User: How does a nanobody grip a largely helical surface where methionines and alanines lie among charged side chains? The target is a LuxR C-terminal-related transcriptional regulator from Nocardiaceae.

Target sequence: MRLSDREIEILRMWLMTESKAEVAACLHVTVATVSTHIARIREKYTRVGRPAPTKTALLVRALQDGVITIDEL

Starting nanobody: QVQLQESGGGLVQAGGSLRLSCAASGRDASTLDMGWFRQAPGKEREFVTAIRWDGSSRNYADSVKGRFTISRDNAKNTAYLQMNSLKPEDTAVYYCAGWSVRYERGITVKFYWGQGTQVTVSS

Computed backbone of the complex, before any changes:
Amino acid sequence: MRLSDREIEILRMWLMTESKAEVAACLHVTVATVSTHIARIREKYTRVGRPAPTKTALLVRALQDGVITIDEL
Amino acid sequence: QVQLQESGGGLVQAGGSLRLSCAASGRDASTLDMGWFRQAPGKEREFVTAIRWDGSSRNYADSVKGRFTISRDNAKNTAYLQMNSLKPEDTAVYYCAGWSVRYERGITVKFYWGQGTQVTVSS
Repeated sequence: MRLSDREIEILRMWLMTESKAEVAACLHVTVATVSTHIARIREKYTRVGRPAPTKTALLVRALQDGVITIDEL
Repeated sequence: QVQLQESGGGLVQAGGSLRLSCAASGRDASTLDMGWFRQAPGKEREFVTAIRWDGSSRNYADSVKGRFTISRDNAKNTAYLQMNSLKPEDTAVYYCAGWSVRYERGITVKFYWGQGTQVTVSS
């Protein structure tokens, strides 16, 4: 499984912020657009048998894959 | 490291106008993207508008497009929100926000928040 550079950007911002509204502000998009991107990222994890149904589960996957490190959080 | 000072809230009749201000101070205040979020009682804080640090780009929530205008004066590190044609639905605490995005070792973001100012629109 491979995330695009844009998907990595969105995922990292999501994991570093408290709300999707903050991500939307940083990316100059809507909250609905942020939600759509996060859903697509979760679908990619589900397709490879590594589901991430919660933000906590998604954080675990990102740490396992080196997308983000504990020092960055 | 950055402090945000908000002003301009209050009570206004429907159809009226208000102007909010947010002055940023501290190290790196001149390089912040700035904007407003709002929170009505019992609801989550929602995005209202943002302006890029250099003024090159602006973004608005659909619910405020055509009625609200964001601007900034970089000599004063201050953002302004002109709110026209106000509706009772605009009633909320308005929070100024500033943020920076850093690209070293990937994307990192830091948010700074003002204390909030009450805007109340009566019918």

Model: It has to cover the nonpolar patches while accommodating the charges beside them. All structures and binding outcomes here are model predictions, not measurements. Numbering runs sequentially along each chain, without an antibody scheme, and the parent is the best design so far.

User: The binder's Arg52, in CDR2, grazes target His28. Would serine in its place improve binding?

Model: Probably not; predicted binding is worse. The variant has no reliable docking position, and so faint a contact doesn't explain why.

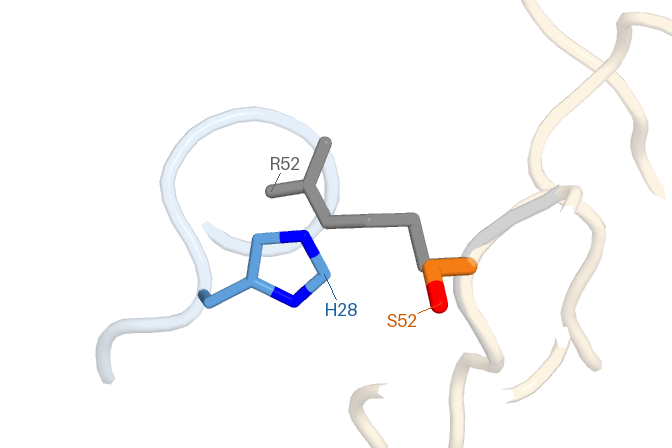
Serine in place of Arg52 near His28, overlaid on the parent's pose, with the old side chain gray, the new orange and target residues blue. Dashes in these pictures mark polar contacts in a single prediction; the text follows the consensus of the predictions, so the two can differ.

User: Binder Ser57 has no stable contact, and Asn59 brushes target His28 and Val29. What would you anticipate from asparagine and phenylalanine, respectively, at these CDR2 positions?

Model: A predicted decline. The pose becomes uncertain, and either substitution could be responsible.

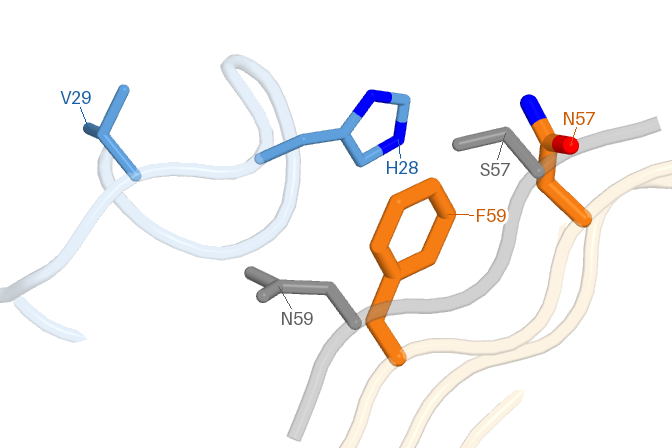
Asparagine at 57 and phenylalanine at 59, with target His28 and Val29.

User: Can I order serine in place of Asn59 and threonine in place of Phe111 without losing binding? That CDR3 ring rests against target Glu22 and Cys26.

Model: No, predicted binding drops sharply. No dependable pose emerges. Losing the ring's broad surface is a plausible cause, though the substitutions aren't separated.

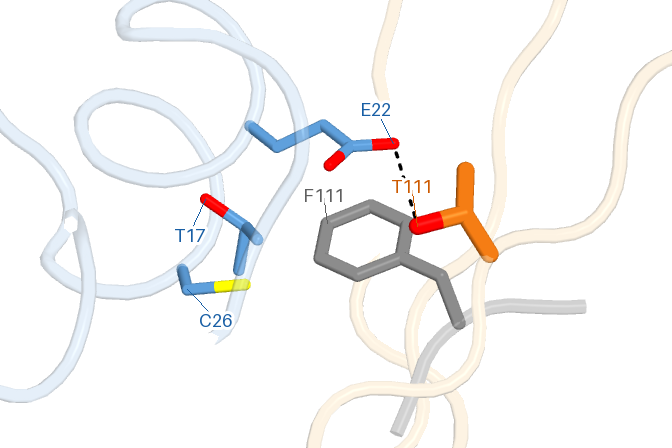
Threonine in place of Phe111, with target Thr17, Glu22 and Cys26.

User: With lysine in place of Arg52 and leucine in place of Phe111, does the binder hold more or less avidly?

Model: Less avidly, the model predicts, and docking is unresolved. Keeping the positive charge and the hydrophobic character apparently isn't enough, so shape may matter at either position.

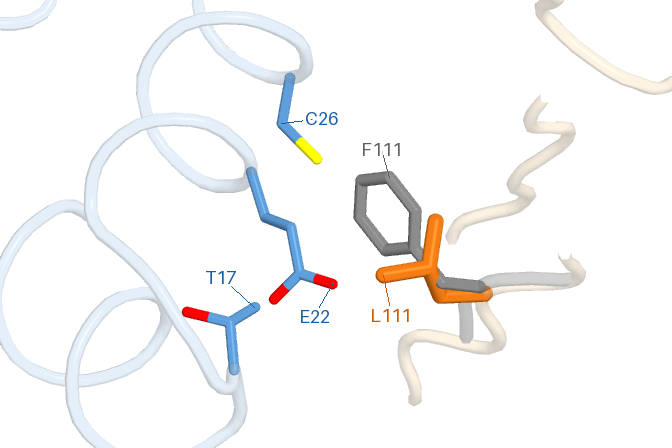
Leucine in place of Phe111, overlaid on the parent's pose beside target Thr17, Glu22 and Cys26.

User: In which direction does tyrosine in place of Phe111, alone, push binding?

Model: Steeply downward in the prediction, with no trustworthy pose. Tyrosine adds only a hydroxyl, which suggests a snug site with no room or hydrogen-bond partner for it.

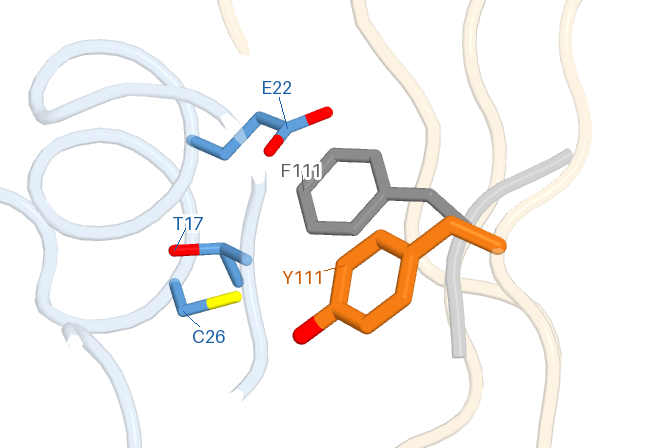
Tyrosine in place of Phe111, overlaid on the parent's pose beside target Thr17, Glu22 and Cys26.

User: Would isoleucine in place of Asp33, a CDR1 residue skimming target His28, make the binder better?

Model: Probably not; predicted binding looks unchanged. Ile33 makes no lasting contact, and binder Trp99 loses its contact with target Ala25. The aspartate seems dispensable.

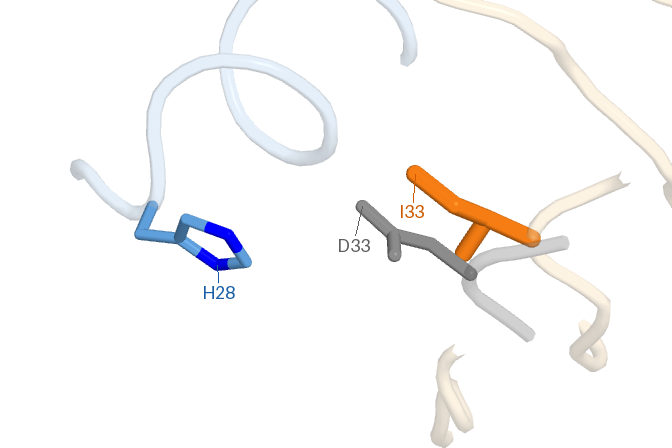
Isoleucine in place of Asp33, with target His28.

User: In CDR3, Arg105 lightly meets target Arg12 and Glu72, and Gly106 brushes Arg12. What would you expect from lysine at 105 and arginine at 106?

Model: A predicted improvement, so this becomes the parent. Lys105 has no steady partner, but Arg106 forms a salt bridge with target Glu72 and hydrogen bonds to the backbone of Gly66 and Val67. It also lies against Arg12, as binder Ile107 now does. These contacts probably outweigh repulsion between the arginines, although neither substitution is tested alone.

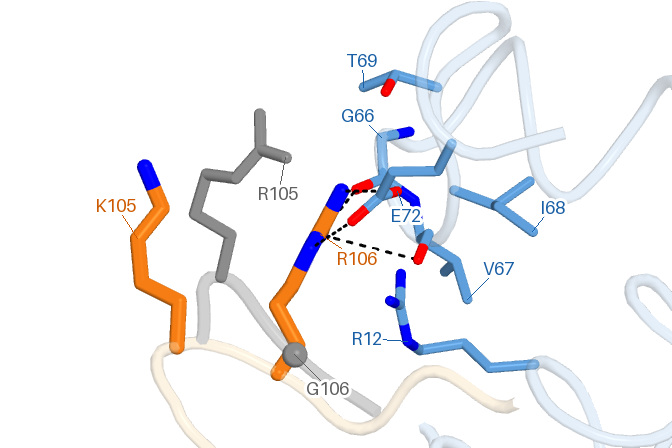
Lysine at 105 and arginine at 106, with target Arg12, Gly66, Val67 and Glu72.

User: CDR3's Trp99 covers target Ala25 and Cys26, and Thr108 leans on Met16. Can I safely order isoleucine at 99 with serine at 108?

Model: No, binding likely drops. Ser108 still meets Met16, but Ile99 hardly reaches the tryptophan's partners, and binder Val101 loses Cys26. New contacts from binder Phe37 to Ala25 and Asn59 to His28 apparently don't compensate. The lost ring may be the larger cost.

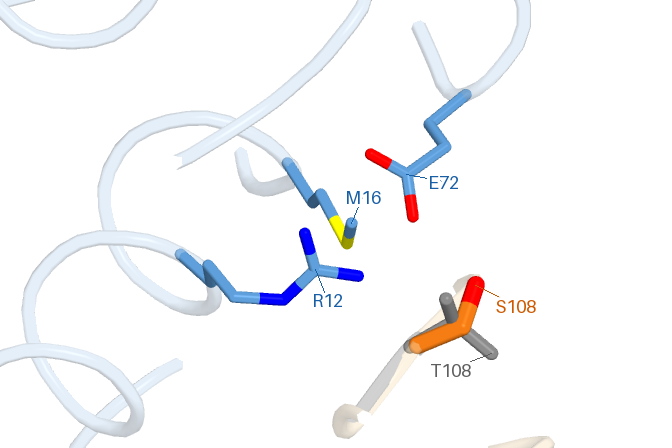
Serine in place of Thr108, with target Arg12, Met16 and Glu72.

User: Binder Ile107 nestles against target Glu9, Arg12 and Met13, with a backbone hydrogen bond to Arg12. With asparagine in place of both it and the Glu72-bridging Arg106, is binding more or less avid?

Model: Less avid, by prediction. Asn106 only grazes Glu72 and Asn107 only grazes Met16, while binder Thr108 loses Met16 and Phe111 loses a contact with Thr17. Phe37 and Asn59 gain contacts as in the previous trial. Short polar side chains seem unable to anchor this loop.

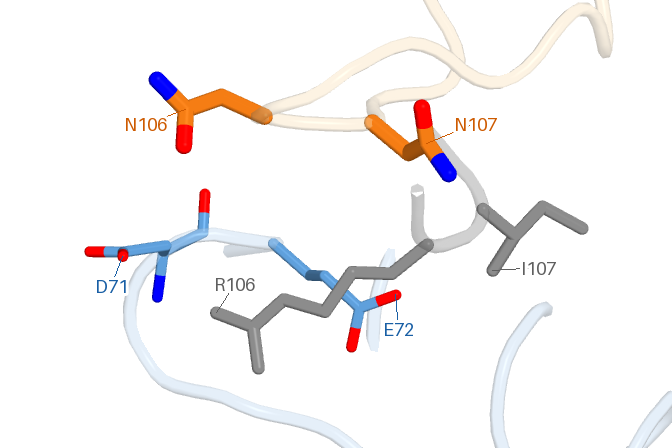
Asparagines at 106 and 107, with target Asp71 and Glu72 and the parent overlaid on the new pose.

User: Which way does leucine in place of Ile107 push binding?

Model: Nowhere much; predicted binding stays put. Leucine keeps Glu9, Met13 and the backbone hydrogen bond, giving up only the packing against Arg12. A similar aliphatic side chain seems to serve equally well. The parent keeps isoleucine.

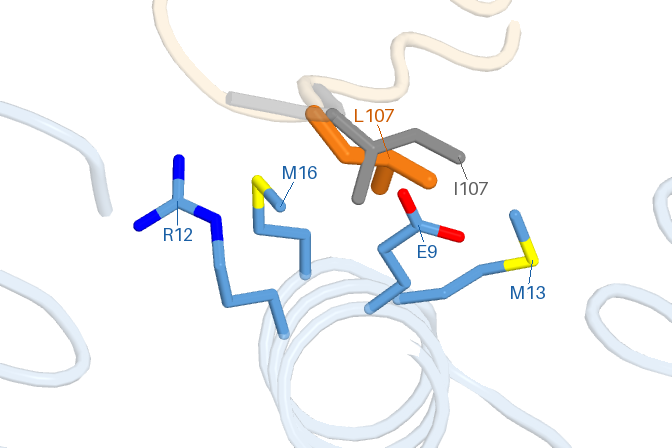
Leucine in place of Ile107, with target Glu9, Arg12, Met13 and Met16.

User: Would asparagine in place of Arg106 help, together with tyrosine in place of Phe111, which touches target Thr17, Glu22 and Cys26?

Model: Probably not; predicted binding is far worse, with no settled pose. Tyrosine alone was already damaging, so the asparagine's share is unknown.

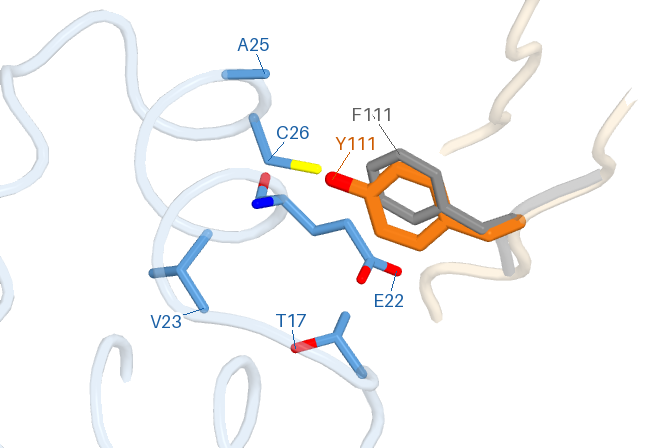
Tyrosine in place of Phe111, overlaid on the parent's pose beside target Thr17, Glu22 and Cys26.

User: What would you anticipate from tyrosine at 111 with phenylalanine in place of Trp99, its fellow contact on target Cys26?

Model: A large predicted decline. The model cannot place this binder reliably. A smaller ring at 99 apparently doesn't rescue the tyrosine, and its own effect remains unclear.

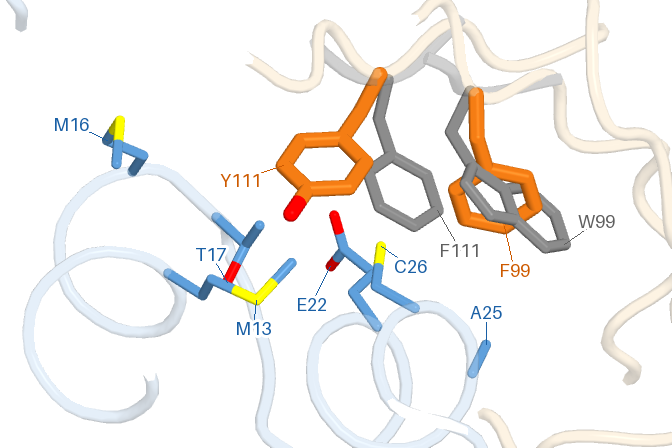
Phenylalanine at 99 and tyrosine at 111, overlaid on the parent's pose near target Glu22, Ala25 and Cys26.

User: Can I order tyrosine in place of Ile107 and keep the binding?

Model: No, it is expected to fall. Tyr107 still meets target Glu9 and Met13 but loses Arg12, whose backbone hydrogen bond now involves binder Arg106. The bulky ring may shift the loop in a way leucine doesn't.

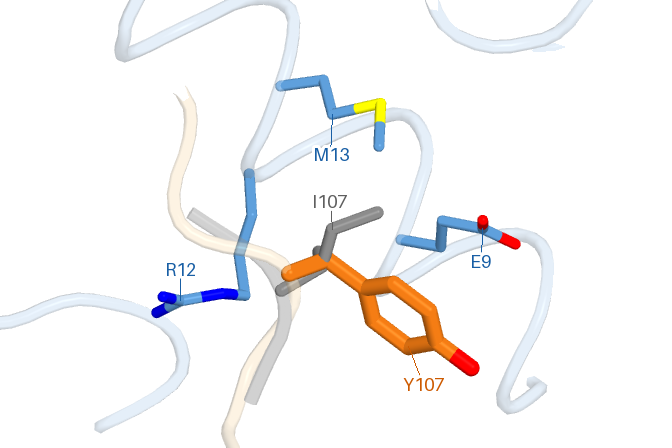
Tyrosine in place of Ile107, with target Glu9, Arg12 and Met13.

User: CDR3's Tyr103 just reaches target Glu9. Does arginine there, with leucine in place of Ile107, bind more or less avidly?

Model: More avidly, in the model, and both substitutions carry forward. Arg103 lies against Glu9 and forms a salt bridge with it. Leu107 behaves as before, and binder Thr108 loses Met16. Since leucine alone was neutral, the new charge pair probably supplies the gain.

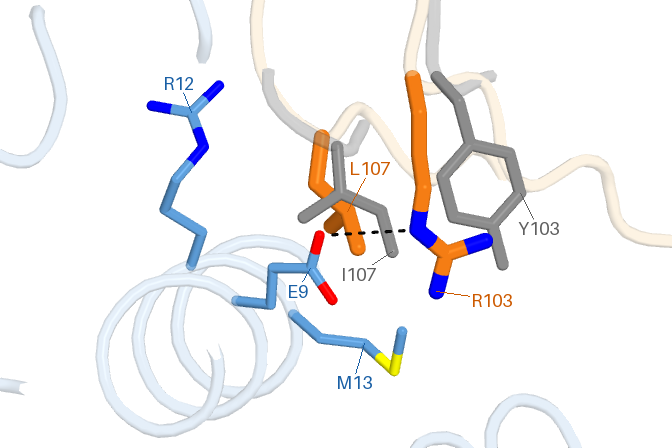
Arginine at 103 and leucine at 107, with target Glu9, Arg12 and Met13.

User: CDR3's Val109 now sits against target Met13 and Met16. In which direction does tryptophan there, plus aspartate in place of Arg106, push binding?

Model: Far downward, the model predicts, and no convincing pose remains. Aspartate could repel target Glu72, and tryptophan could crowd the methionines; either might suffice.

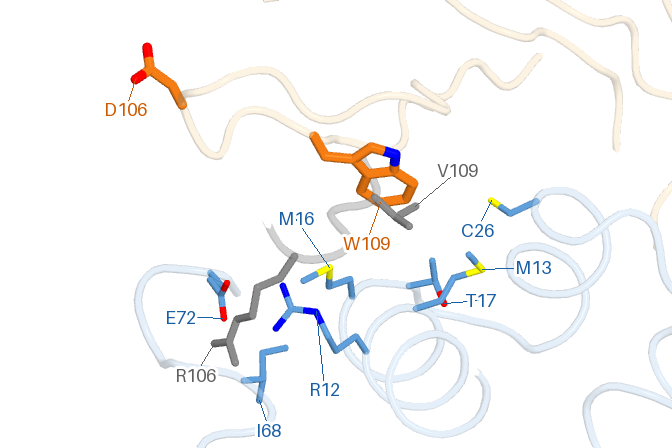
Aspartate at 106 and tryptophan at 109, overlaid on the parent's pose near target Met13, Met16 and Glu72.

User: Neither Met34 in CDR1 nor Arg58 in CDR2 keeps contact with the target. Would arginine at 34 and lysine at 58 help?

Model: Probably not; computed binding is about the same. Neither new residue engages the target, which may be why. The parent stands.

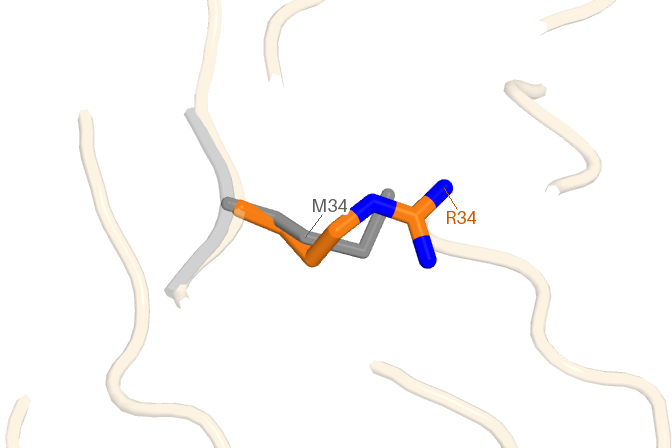
Arginine in place of Met34, with no target residue close enough to draw.

User: CDR1's Asp28 also has no regular target partner. What would you expect from isoleucine in its place?

Model: A predicted improvement, giving a new parent. Ile28 stays off the target too, though binder Thr108 regains Met16. The contacts don't really explain the gain, and any effect is presumably indirect.

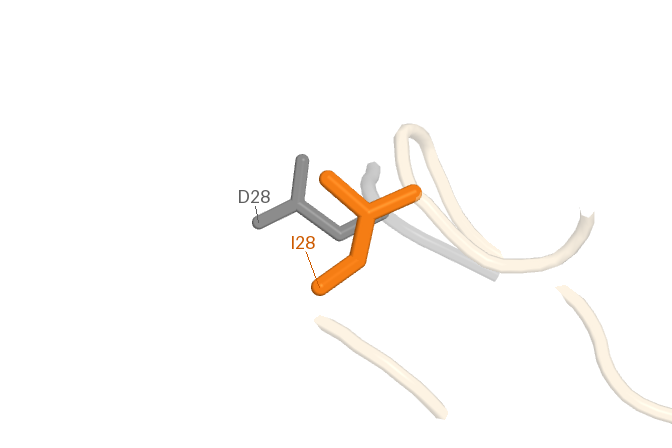
Isoleucine in place of Asp28, with no target residue close enough to draw.

User: Can I order serine in place of Thr108 and alanine in place of Val109 without losing binding? Both touch target Met16, and the valine also touches Met13.

Model: No, expect a large loss. Ser108 keeps Met16, but Ala109 reaches only Met13. Thinner hydrophobic cover over the methionines is a likely cause, though serine, present in an earlier decline too, may contribute.

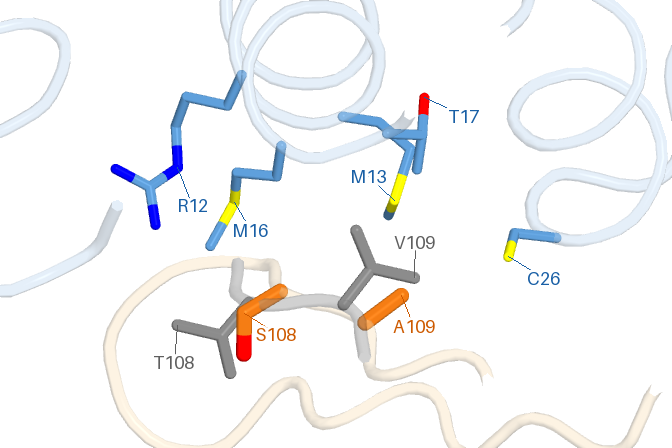
Serine at 108 and alanine at 109, with target Met13 and Met16.

User: Arg103 pairs with target Glu9, and Leu107 lies on Glu9 and Met13. With threonine at 103 and alanine at 107, is binding more or less avid?

Model: Much less avid, as modelled. Thr103 merely brushes Glu9, without a salt bridge. Ala107 keeps Glu9 and the backbone hydrogen bond to Arg12 but loses Met13. Both losses probably count.

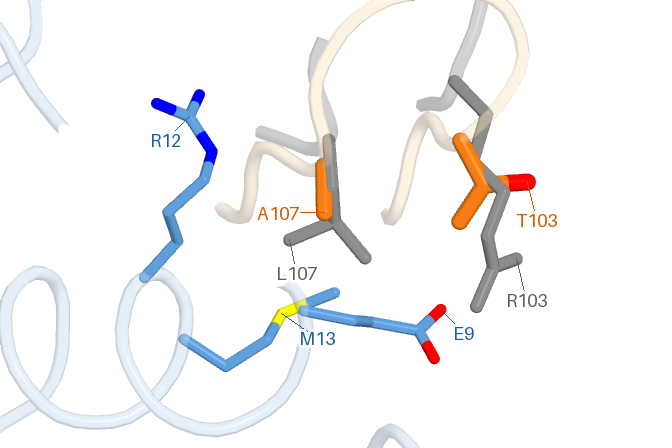
Threonine at 103 and alanine at 107, with target Glu9, Arg12 and Met13.

User: Which design comes out best overall?

Model: The one carrying Ile28, Arg103, Lys105, Arg106 and Leu107. It is predicted to bind far better than the starting nanobody, with moderate confidence in the interface.

Its sequence: QVQLQESGGGLVQAGGSLRLSCAASGRIASTLDMGWFRQAPGKEREFVTAIRWDGSSRNYADSVKGRFTISRDNAKNTAYLQMNSLKPEDTAVYYCAGWSVRREKRLTVKFYWGQGTQVTVSS

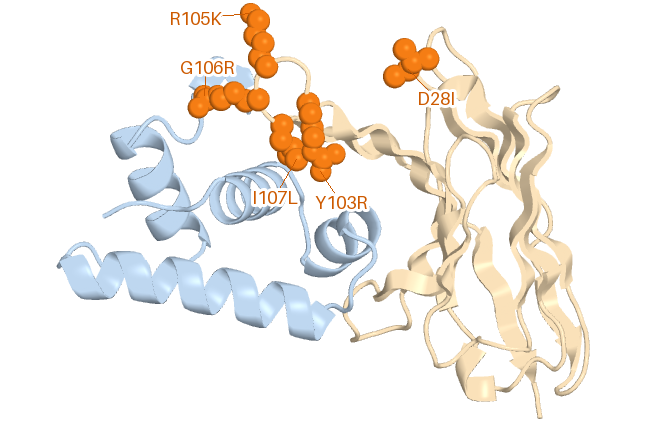
The final complex, with the target pale blue, the binder pale orange and side chains that differ from the start as orange spheres.

User: What does this target want from a binder?

Model: The predictions favor a CDR3 with hydrophobic contacts flanked by arginines. Arg103 pairs with target Glu9, while Arg106 reaches Glu72 and the backbone of Gly66 and Val67. Target Met13 and Met16 suit medium aliphatic side chains: leucine or isoleucine at binder position 107 and valine at 109, with Thr108 alongside. Around target Cys26, they favor keeping Trp99, Val101 and especially Phe111. Framework residues Phe37, Phe47 and Trp113 cover target Ala21, Glu22 and Ala25, though none is varied here. Arg52 and Ile28 are also favored, for unclear reasons.

The predictions argue against tyrosine at 111 or 107 and serine at 52. On the weaker evidence of paired substitutions, they also disfavor shrinking the hydrophobic side chains at 99, 107, 109 and 111, enlarging 109 to tryptophan, or giving up the arginines at 103 and 106.